Designing a minibinder against the carrier domain of a polyketide synthase

The target is the carrier domain of phenolphthiocerol/phthiocerol polyketide synthase subunit C from Mycobacterium tuberculosis.

Target sequence: RAVTERMCARIAAVMGYTDQSTVEPAVPLDKPLTELGLDSLMAVRIRNGARADFGVEPPVALILQGASLHDLTADLMRQL

Starting binder sequence: SNPNEPTEEEIEALAENVDKYIDEFEDALEAYEESDEDSESSEDIARKIRNYSRVVKKIIKTLEKFSKDDELAEKFARALKRKFDRVIRKHQ

Computed backbone of the complex, before any changes:
Amino acid sequence: RAVTERMCARIAAVMGYTDQSTVEPAVPLDKPLTELGLDSLMAVRIRNGARADFGVEPPVALILQGASLHDLTADLMRQL
Amino acid sequence: SNPNEPTEEEIEALAENVDKYIDEFEDALEAYEESDEDSESSEDIARKIRNYSRVVKKIIKTLEKFSKDDELAEKFARALKRKFDRVIRKHQ
């Protein structure tokens, strides 16, 4: 849960989502990030942020192939 | 740094990733050529080929976008596009 919240905040910051609701996440849990307008630079920044936040790196290809927040969190949890 | 302007490190990361994924793309092409036709494993490999091709194209397009104002991005985009095209031609 803490991993999901940190990843959500990181992804929101990278993609330029500035308005956060305390009730619902700024980034949908199950929607592919590529459908939200993610590009390759954003994917690199998300990978770098995960390295800084958790010490592990999701593959950039996973992000660009249509991973959701849920998929990225699951990948990070497997590496921890 | 400026969120719309990549750092040199980020440009190098994009180039490194596409170079790696071109290698993965070629490995998948070779595996497909050795696989049994119409097998479940050949279908999985074909899917990898399509996915890596899509990822490579996306990253090269991003490098080309930055190449207008960044000589390093231009050099990487040109070199990696040539590498990708050579792999495609080799396996046609």
């Amino acid at each position: 849960r803490a991993v999901t919240e940190r990843m959500c905040a990181r992804i929101a910051a990278v993609m330029g989502y500035t308005d956060q609701s305390t009730v619902e996440p700024a980034v949908p849990l199950d929607k592919p990030l590529t459908e939200l307008g993610l590009d390759s630079l954003m994917a690199v920044r998300i990978r770098n942020g995960a390295r800084a936040d958790f010490g592990v790196e999701p593959p950039v290809a996973l992000i660009l192939q249509g991973a959701s927040l849920h998929d990225l969190t699951a990948d990070l949890m497997r590496q921890l | 740094s400026n969120p719309n302007e990549p750092t040199e490190e980020e440009i190098e990361a994009l180039a490194e990733n596409v170079d790696k994924y071109i290698d993965e793309f070629e490995d998948a092409l070779e595996a497909y050529e050795e696989s049994d036709e119409d097998s479940e494993s050949s279908e999985d490999i074909a899917r990898k080929i399509r996915n890596y091709s899509r990822v490579v194209k996306k990253i090269i397009k991003t490098l080309e976008k930055f190449s207008k104002d960044d000589e390093l991005a231009e050099k990487f985009a040109r070199a990696l596009k040539r590498k990708f095209d050579r792999v495609i031609r080799k396996h046609q």

Every structure and binding outcome here comes from computation rather than experiment.

1. Q: Does N17L+V55T+K58M leave predicted binding intact? A: Yes, and it improves it, making this variant the incumbent, or best design so far. Binder Leu17 lies against target Val60 as the asparagine did, plausibly a better match for that nonpolar side chain. On the binder's second helix, Thr55 keeps the valine's contact with target Leu64 but gives up Ala61 and Gln65. Binder Met58 retains a backbone hydrogen bond to target Ser40 and loses the lysine's bond to the Leu64 backbone. The substitutions arrive together, so none can take sole credit.

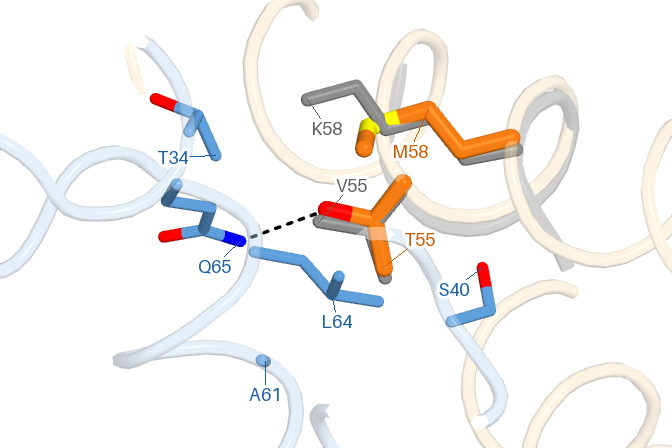
V55T and K58M near target Ser40, Ala61, Leu64 and Gln65, with old side chains gray, new ones orange and target residues blue. Here and below, any dashes link polar atoms that lie close in one sampled model; the text goes by what most predictions agree on, which may be fewer bonds.

2. Q: Is N4T+L17E+N51H a predicted improvement over the incumbent? A: No, it's a large step backward. Binder Thr4 gains hydrogen bonds to target Arg45, and binder His51 keeps the contact with target Gln65. Binder Glu17 forms a salt bridge with target Arg47 while still touching Val60, but binder Thr55 loses target Leu64. The cost of placing a charge against nonpolar valine may outweigh the new polar bonds, though the other substitutions could share the blame.

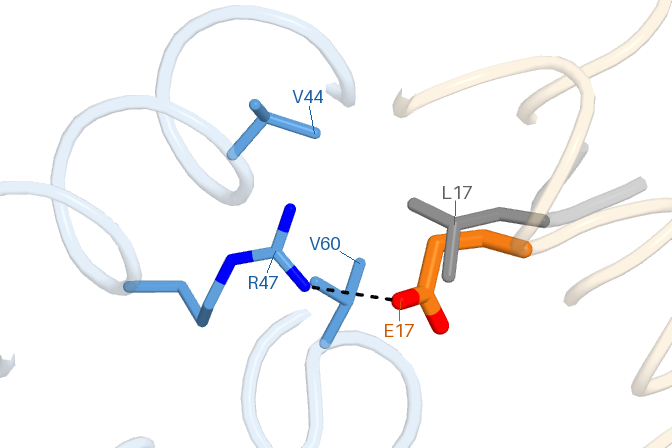
L17E with target Val44, Arg47 and Val60.

3. Q: Is modelled binding impaired by E24I? A: Not at all; it's enhanced, and the substitution is carried forward. Neither glutamate nor isoleucine at this position in the binder's first helix makes lasting contact with the target. Elsewhere, binder Tyr52 now rests against target Ala61. An indirect effect on how the helices sit is possible, but the contacts don't establish the cause.

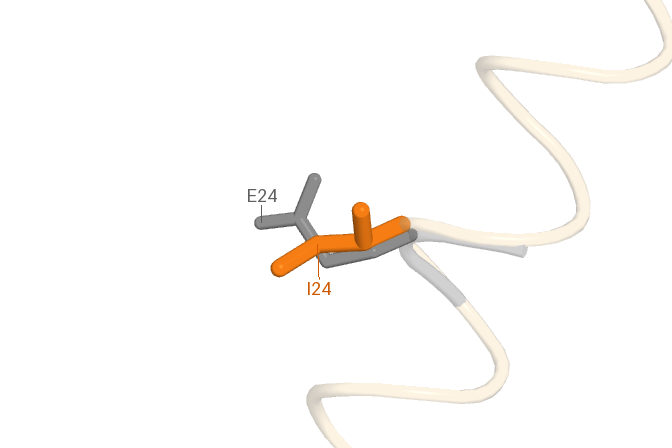
E24I, with no target residue near enough to draw.

4. Q: Does E10N+Y21R leave computed binding intact? A: No, it severely impairs it. In the incumbent, binder Glu10 lies against target Leu41 and Arg45 and pairs with the arginine's charge, while binder Tyr21 covers target Ala61 and hydrogen-bonds to its backbone. The variant cannot be placed reliably on the target, so its contacts are unknown. Removing an acid and adding a base probably suits this arginine-rich site poorly.

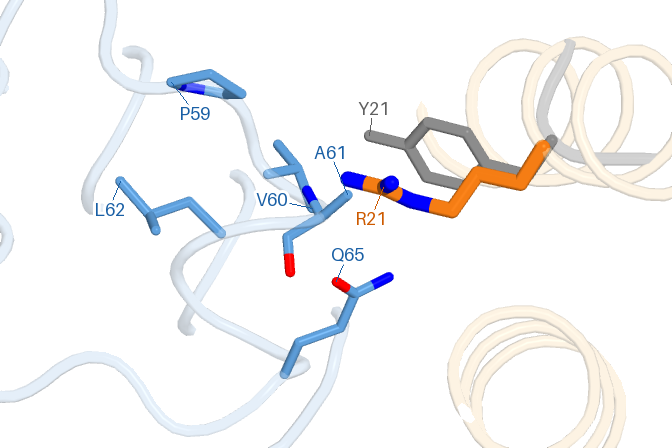
Y21R laid onto the earlier design's pose, near target Val60, Ala61 and Gln65.

5. Q: Is N2P+A13Q expected to bind better than the incumbent? A: Yes, it's an improvement, and both substitutions stay. Binder Ala13, in the first helix, only grazes target Val44 and Arg47. The longer glutamine settles against Val44 and reaches target Asn48 with a hydrogen bond. Binder position 2, in the opening loop, has no stable contact before or after, so Gln13 is the likelier contributor, although it is not tested alone.

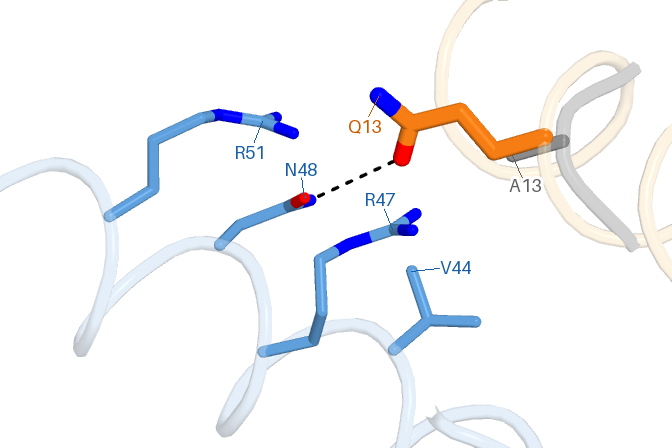
A13Q among target Val44, Arg47, Asn48 and Arg51.

6. Q: Is predicted binding impaired by F66K? A: No, it's preserved, though the incumbent stays. Binder Phe66, on the second helix, touches target Leu41, and the lysine gives up that contact. Meanwhile binder Thr62 gains a hydrogen bond to target Ser40. Either the aromatic contact contributes little or the new bond offsets its loss.

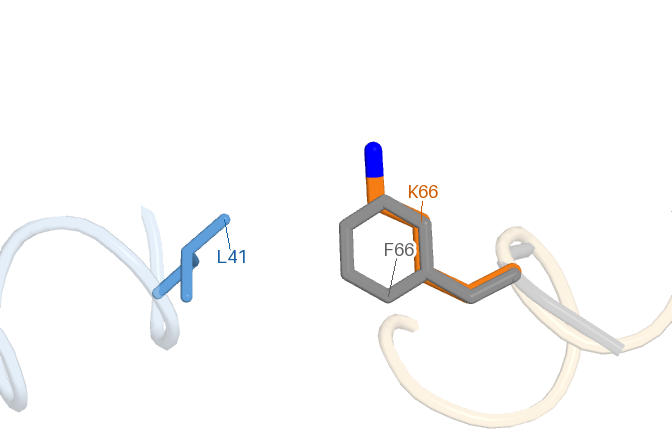
F66K beside target Leu41.

7. Q: Does L17K+R54K leave modelled binding intact? A: No, it impairs it. Binder position 17 loses its contact with target Val60 and brings a positive charge close to target Arg47. Binder position 54 stays out of the interface, and a hydrogen bond gained between binder Thr62 and target Ser40 does not rescue the variant. Both charges at position 17 have now appeared in poorer variants, suggesting that this spot prefers a nonpolar side chain.

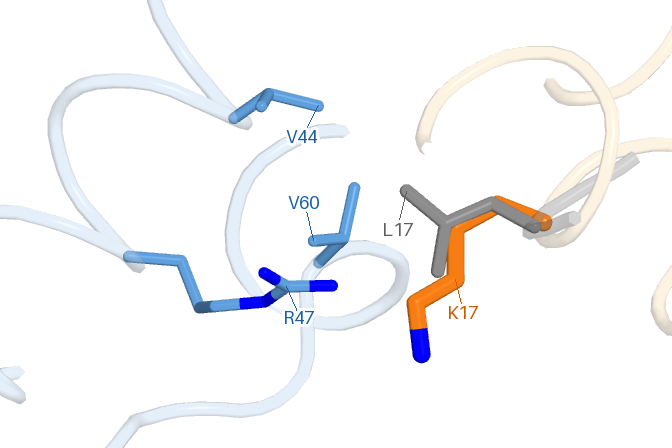
L17K with target Val44, Arg47 and Val60.

8. Q: Is Y21N+T62S+F66N a computed improvement over the incumbent? A: No, it's a step backward. Binder Asn21 loses the tyrosine's hydrogen bond and hardly reaches target Ala61. Binder Ser62 only brushes target Ser40 and Leu41, and binder Asn66 lets go of Leu41. Each side chain shrinks, which probably loosens the fit. Since Phe66 was replaceable earlier, suspicion falls more on the other two positions.

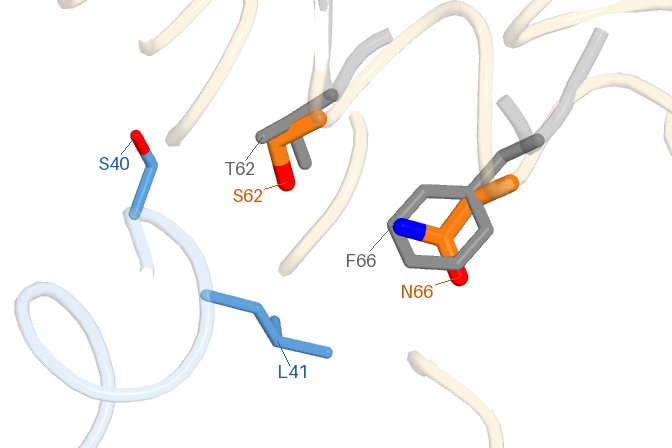
T62S and F66N near target Ser40 and Leu41.

9. Q: Is binding predicted to be impaired by N4E+E8K+E30K? A: No, it's preserved, and the incumbent is retained. Binder loop position 4 skims target Leu41 as either asparagine or glutamate. Positions 8 and 30 in the binder's first helix make no lasting contact, which may be why reversing their charges is tolerated.

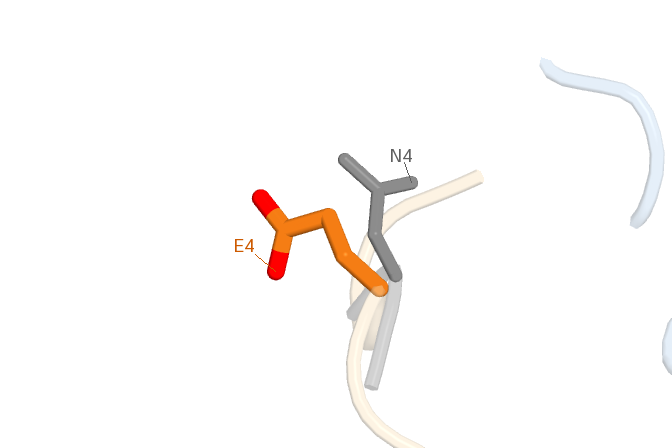
N4E, with no target residue within drawing range.

10. Q: Does I59L+I88V leave expected binding intact? A: Yes, essentially untouched, and neither substitution is kept. On the binder's second helix, Ile59 meets target Ser40 and Leu64, whereas leucine meets only Leu64. Binder Thr62 gains its hydrogen bond to Ser40, and position 88 in the binder's third helix remains outside the interface. A nonpolar side chain of the same size seems sufficient at position 59.

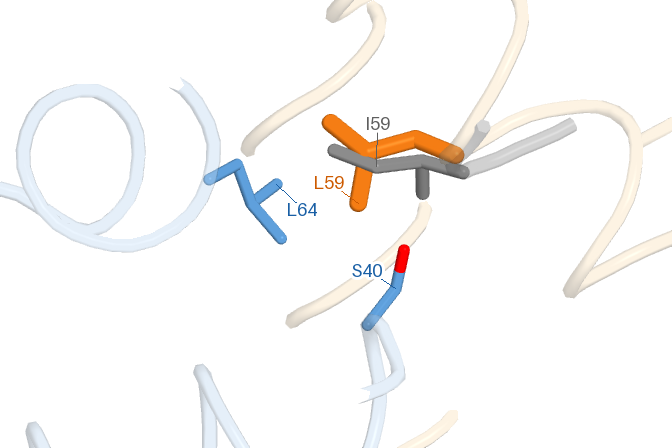
I59L with target Ser40 and Leu64.

11. Q: Is N4L+R54Q a modelled improvement over the incumbent? A: No, it's on par. Binder Leu4 makes only glancing contact with target Leu41 and Arg45, so its added hydrophobic surface probably buries little. Binder Gln54, like the arginine it replaces, has no steady partner on the target. The bond from binder Thr62 to target Ser40 appears again without an evident benefit.

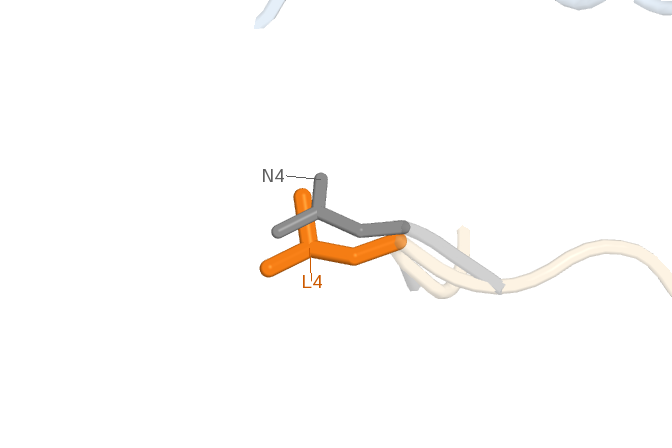
N4L, with no target residue close enough to show.

12. Q: Is computed binding impaired by E26D+K48Q? A: No, it's preserved, and the incumbent stands. The variant shortens an acid on the binder's first helix and removes a positive charge from its second. Neither position engages the target before or after, consistent with the unchanged result.

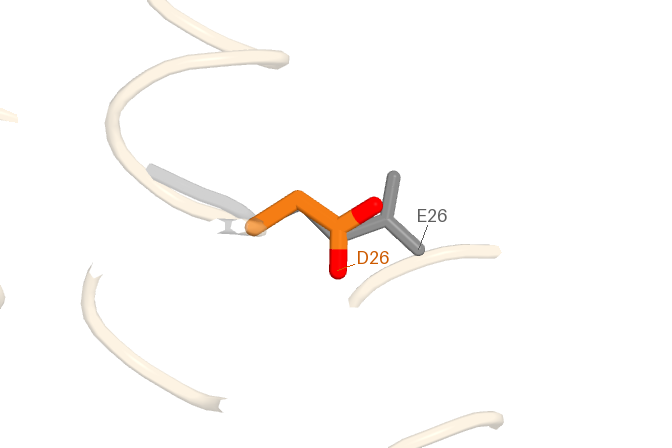
E26D, with no target residue near enough to appear.

13. Q: Does K65R leave predicted binding intact? A: Yes, essentially untouched, so it is not adopted. Binder Lys65, on the second helix, has no stable target contact, while arginine forms a salt bridge with target Asp39. If that pair is exposed to solvent, its attraction may do little more than repay the lost interactions with water.

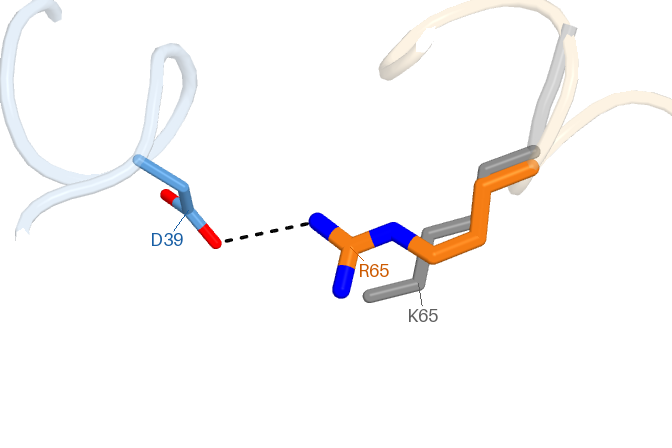
K65R beside target Asp39.

14. Q: Is E10Y expected to bind better than the incumbent? A: No, it's a large step backward. Binder Glu10 offers both a salt bridge to target Arg45 and close contact with Leu41 and Arg45. With tyrosine, no dependable bound arrangement emerges. This lone substitution shows that the position matters. Tyrosine and the earlier asparagine differ greatly in size but are both neutral, pointing to the lost charge as a likely common cause.

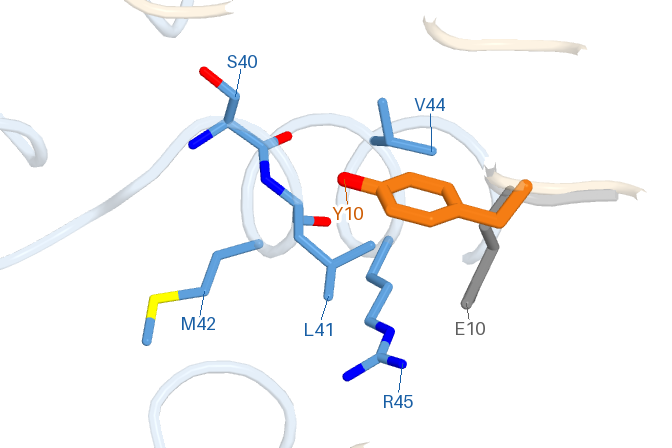
E10Y laid onto the earlier design's pose, near target Leu41, Val44 and Arg45.

15. Q: Is modelled binding impaired by I59Y? A: Yes, severely. Binder Ile59 fits against target Ser40 and Leu64, but the tyrosine variant's placement is too uncertain to assign contacts. Because leucine was tolerated here, a reasonable inference is that the space accepts a medium aliphatic side chain and cannot accommodate a larger ring with a polar tip.

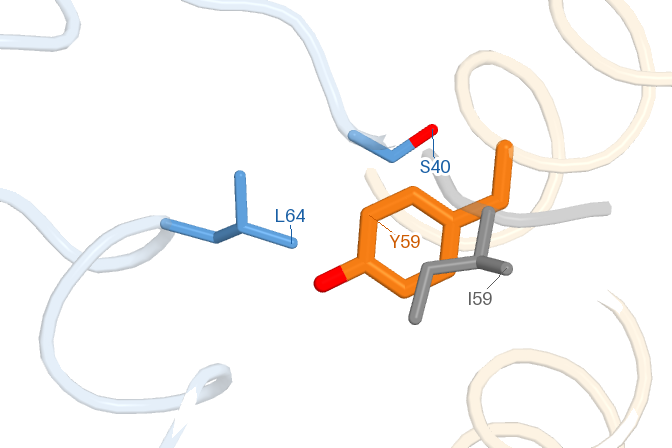
I59Y with target Ser40 and Leu64.

16. Q: Does V18A+K65R+D70N leave computed binding intact? A: Yes, essentially untouched, and the incumbent remains. Binder Arg65 again pairs with target Asp39 without a net gain. Binder positions 18, in the first helix, and 70, in a loop, have no lasting target contact in either form. Binder Thr62 trades its packing against target Ser40 for a hydrogen bond.

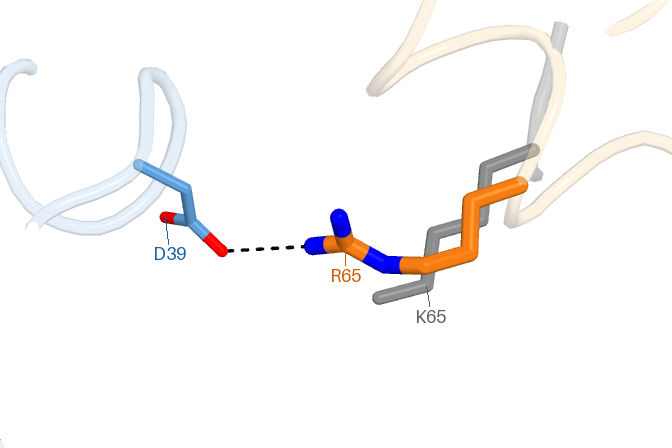
K65R next to target Asp39.

The best design overall is variant 5, which carries N2P+A13Q+L17L's neighbors aside, the substitutions N17L+V55T+K58M and E24I from earlier variants. In full, it is N2P+A13Q+N17L+E24I+V55T+K58M. It is predicted to bind far better than the starting design, with a confidently modelled interface.

Final binder sequence: SPPNEPTEEEIEQLAELVDKYIDIFEDALEAYEESDEDSESSEDIARKIRNYSRTVKMIIKTLEKFSKDDELAEKFARALKRKFDRVIRKHQ

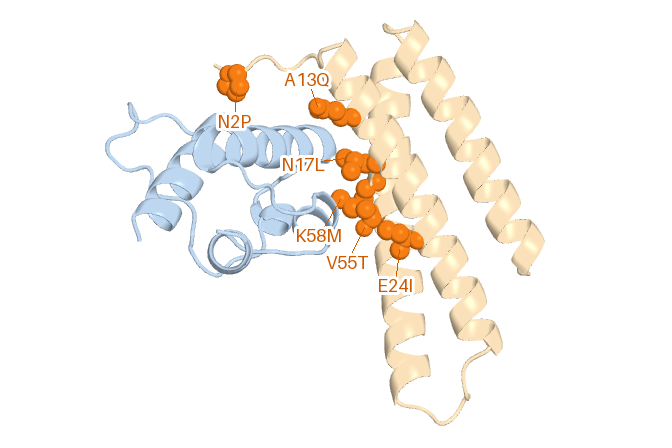
The whole final complex, with the target pale blue, the binder pale orange and side chains that differ from the start as orange spheres.

The predictions favor a binder that covers the target's Leu41, Val44, Val60, Ala61 and Leu64 with two helices and meets the polar groups around them. On the binder's first helix, they favor glutamate at position 10 for target Arg45, and leucines at 14 and 17 for target Val44 and Val60. Binder Gln13 reaches target Asn48, and binder Tyr21 reaches the backbone of target Ala61. Support for positions 13, 17 and 21 comes from combined substitutions, and support for 14 from contacts alone.

On the binder's second helix, the predictions favor isoleucine or leucine at position 59. In the final model, binder Thr55 and Met58 join it around target Leu64, Thr55 also hydrogen-bonds to target Gln65, and binder Thr62 sits against target Ser40. Away from these contacts, binder Ile24 is favored too, apparently for an indirect reason.

The changes to avoid in the binder are losing the acid at 10, placing a charge at 17, putting a bulky aromatic at 59, and probably shrinking 21 and 62 together. An added salt bridge to target Asp39 brings no predicted gain, nor do most of the substitutions tried outside the interface.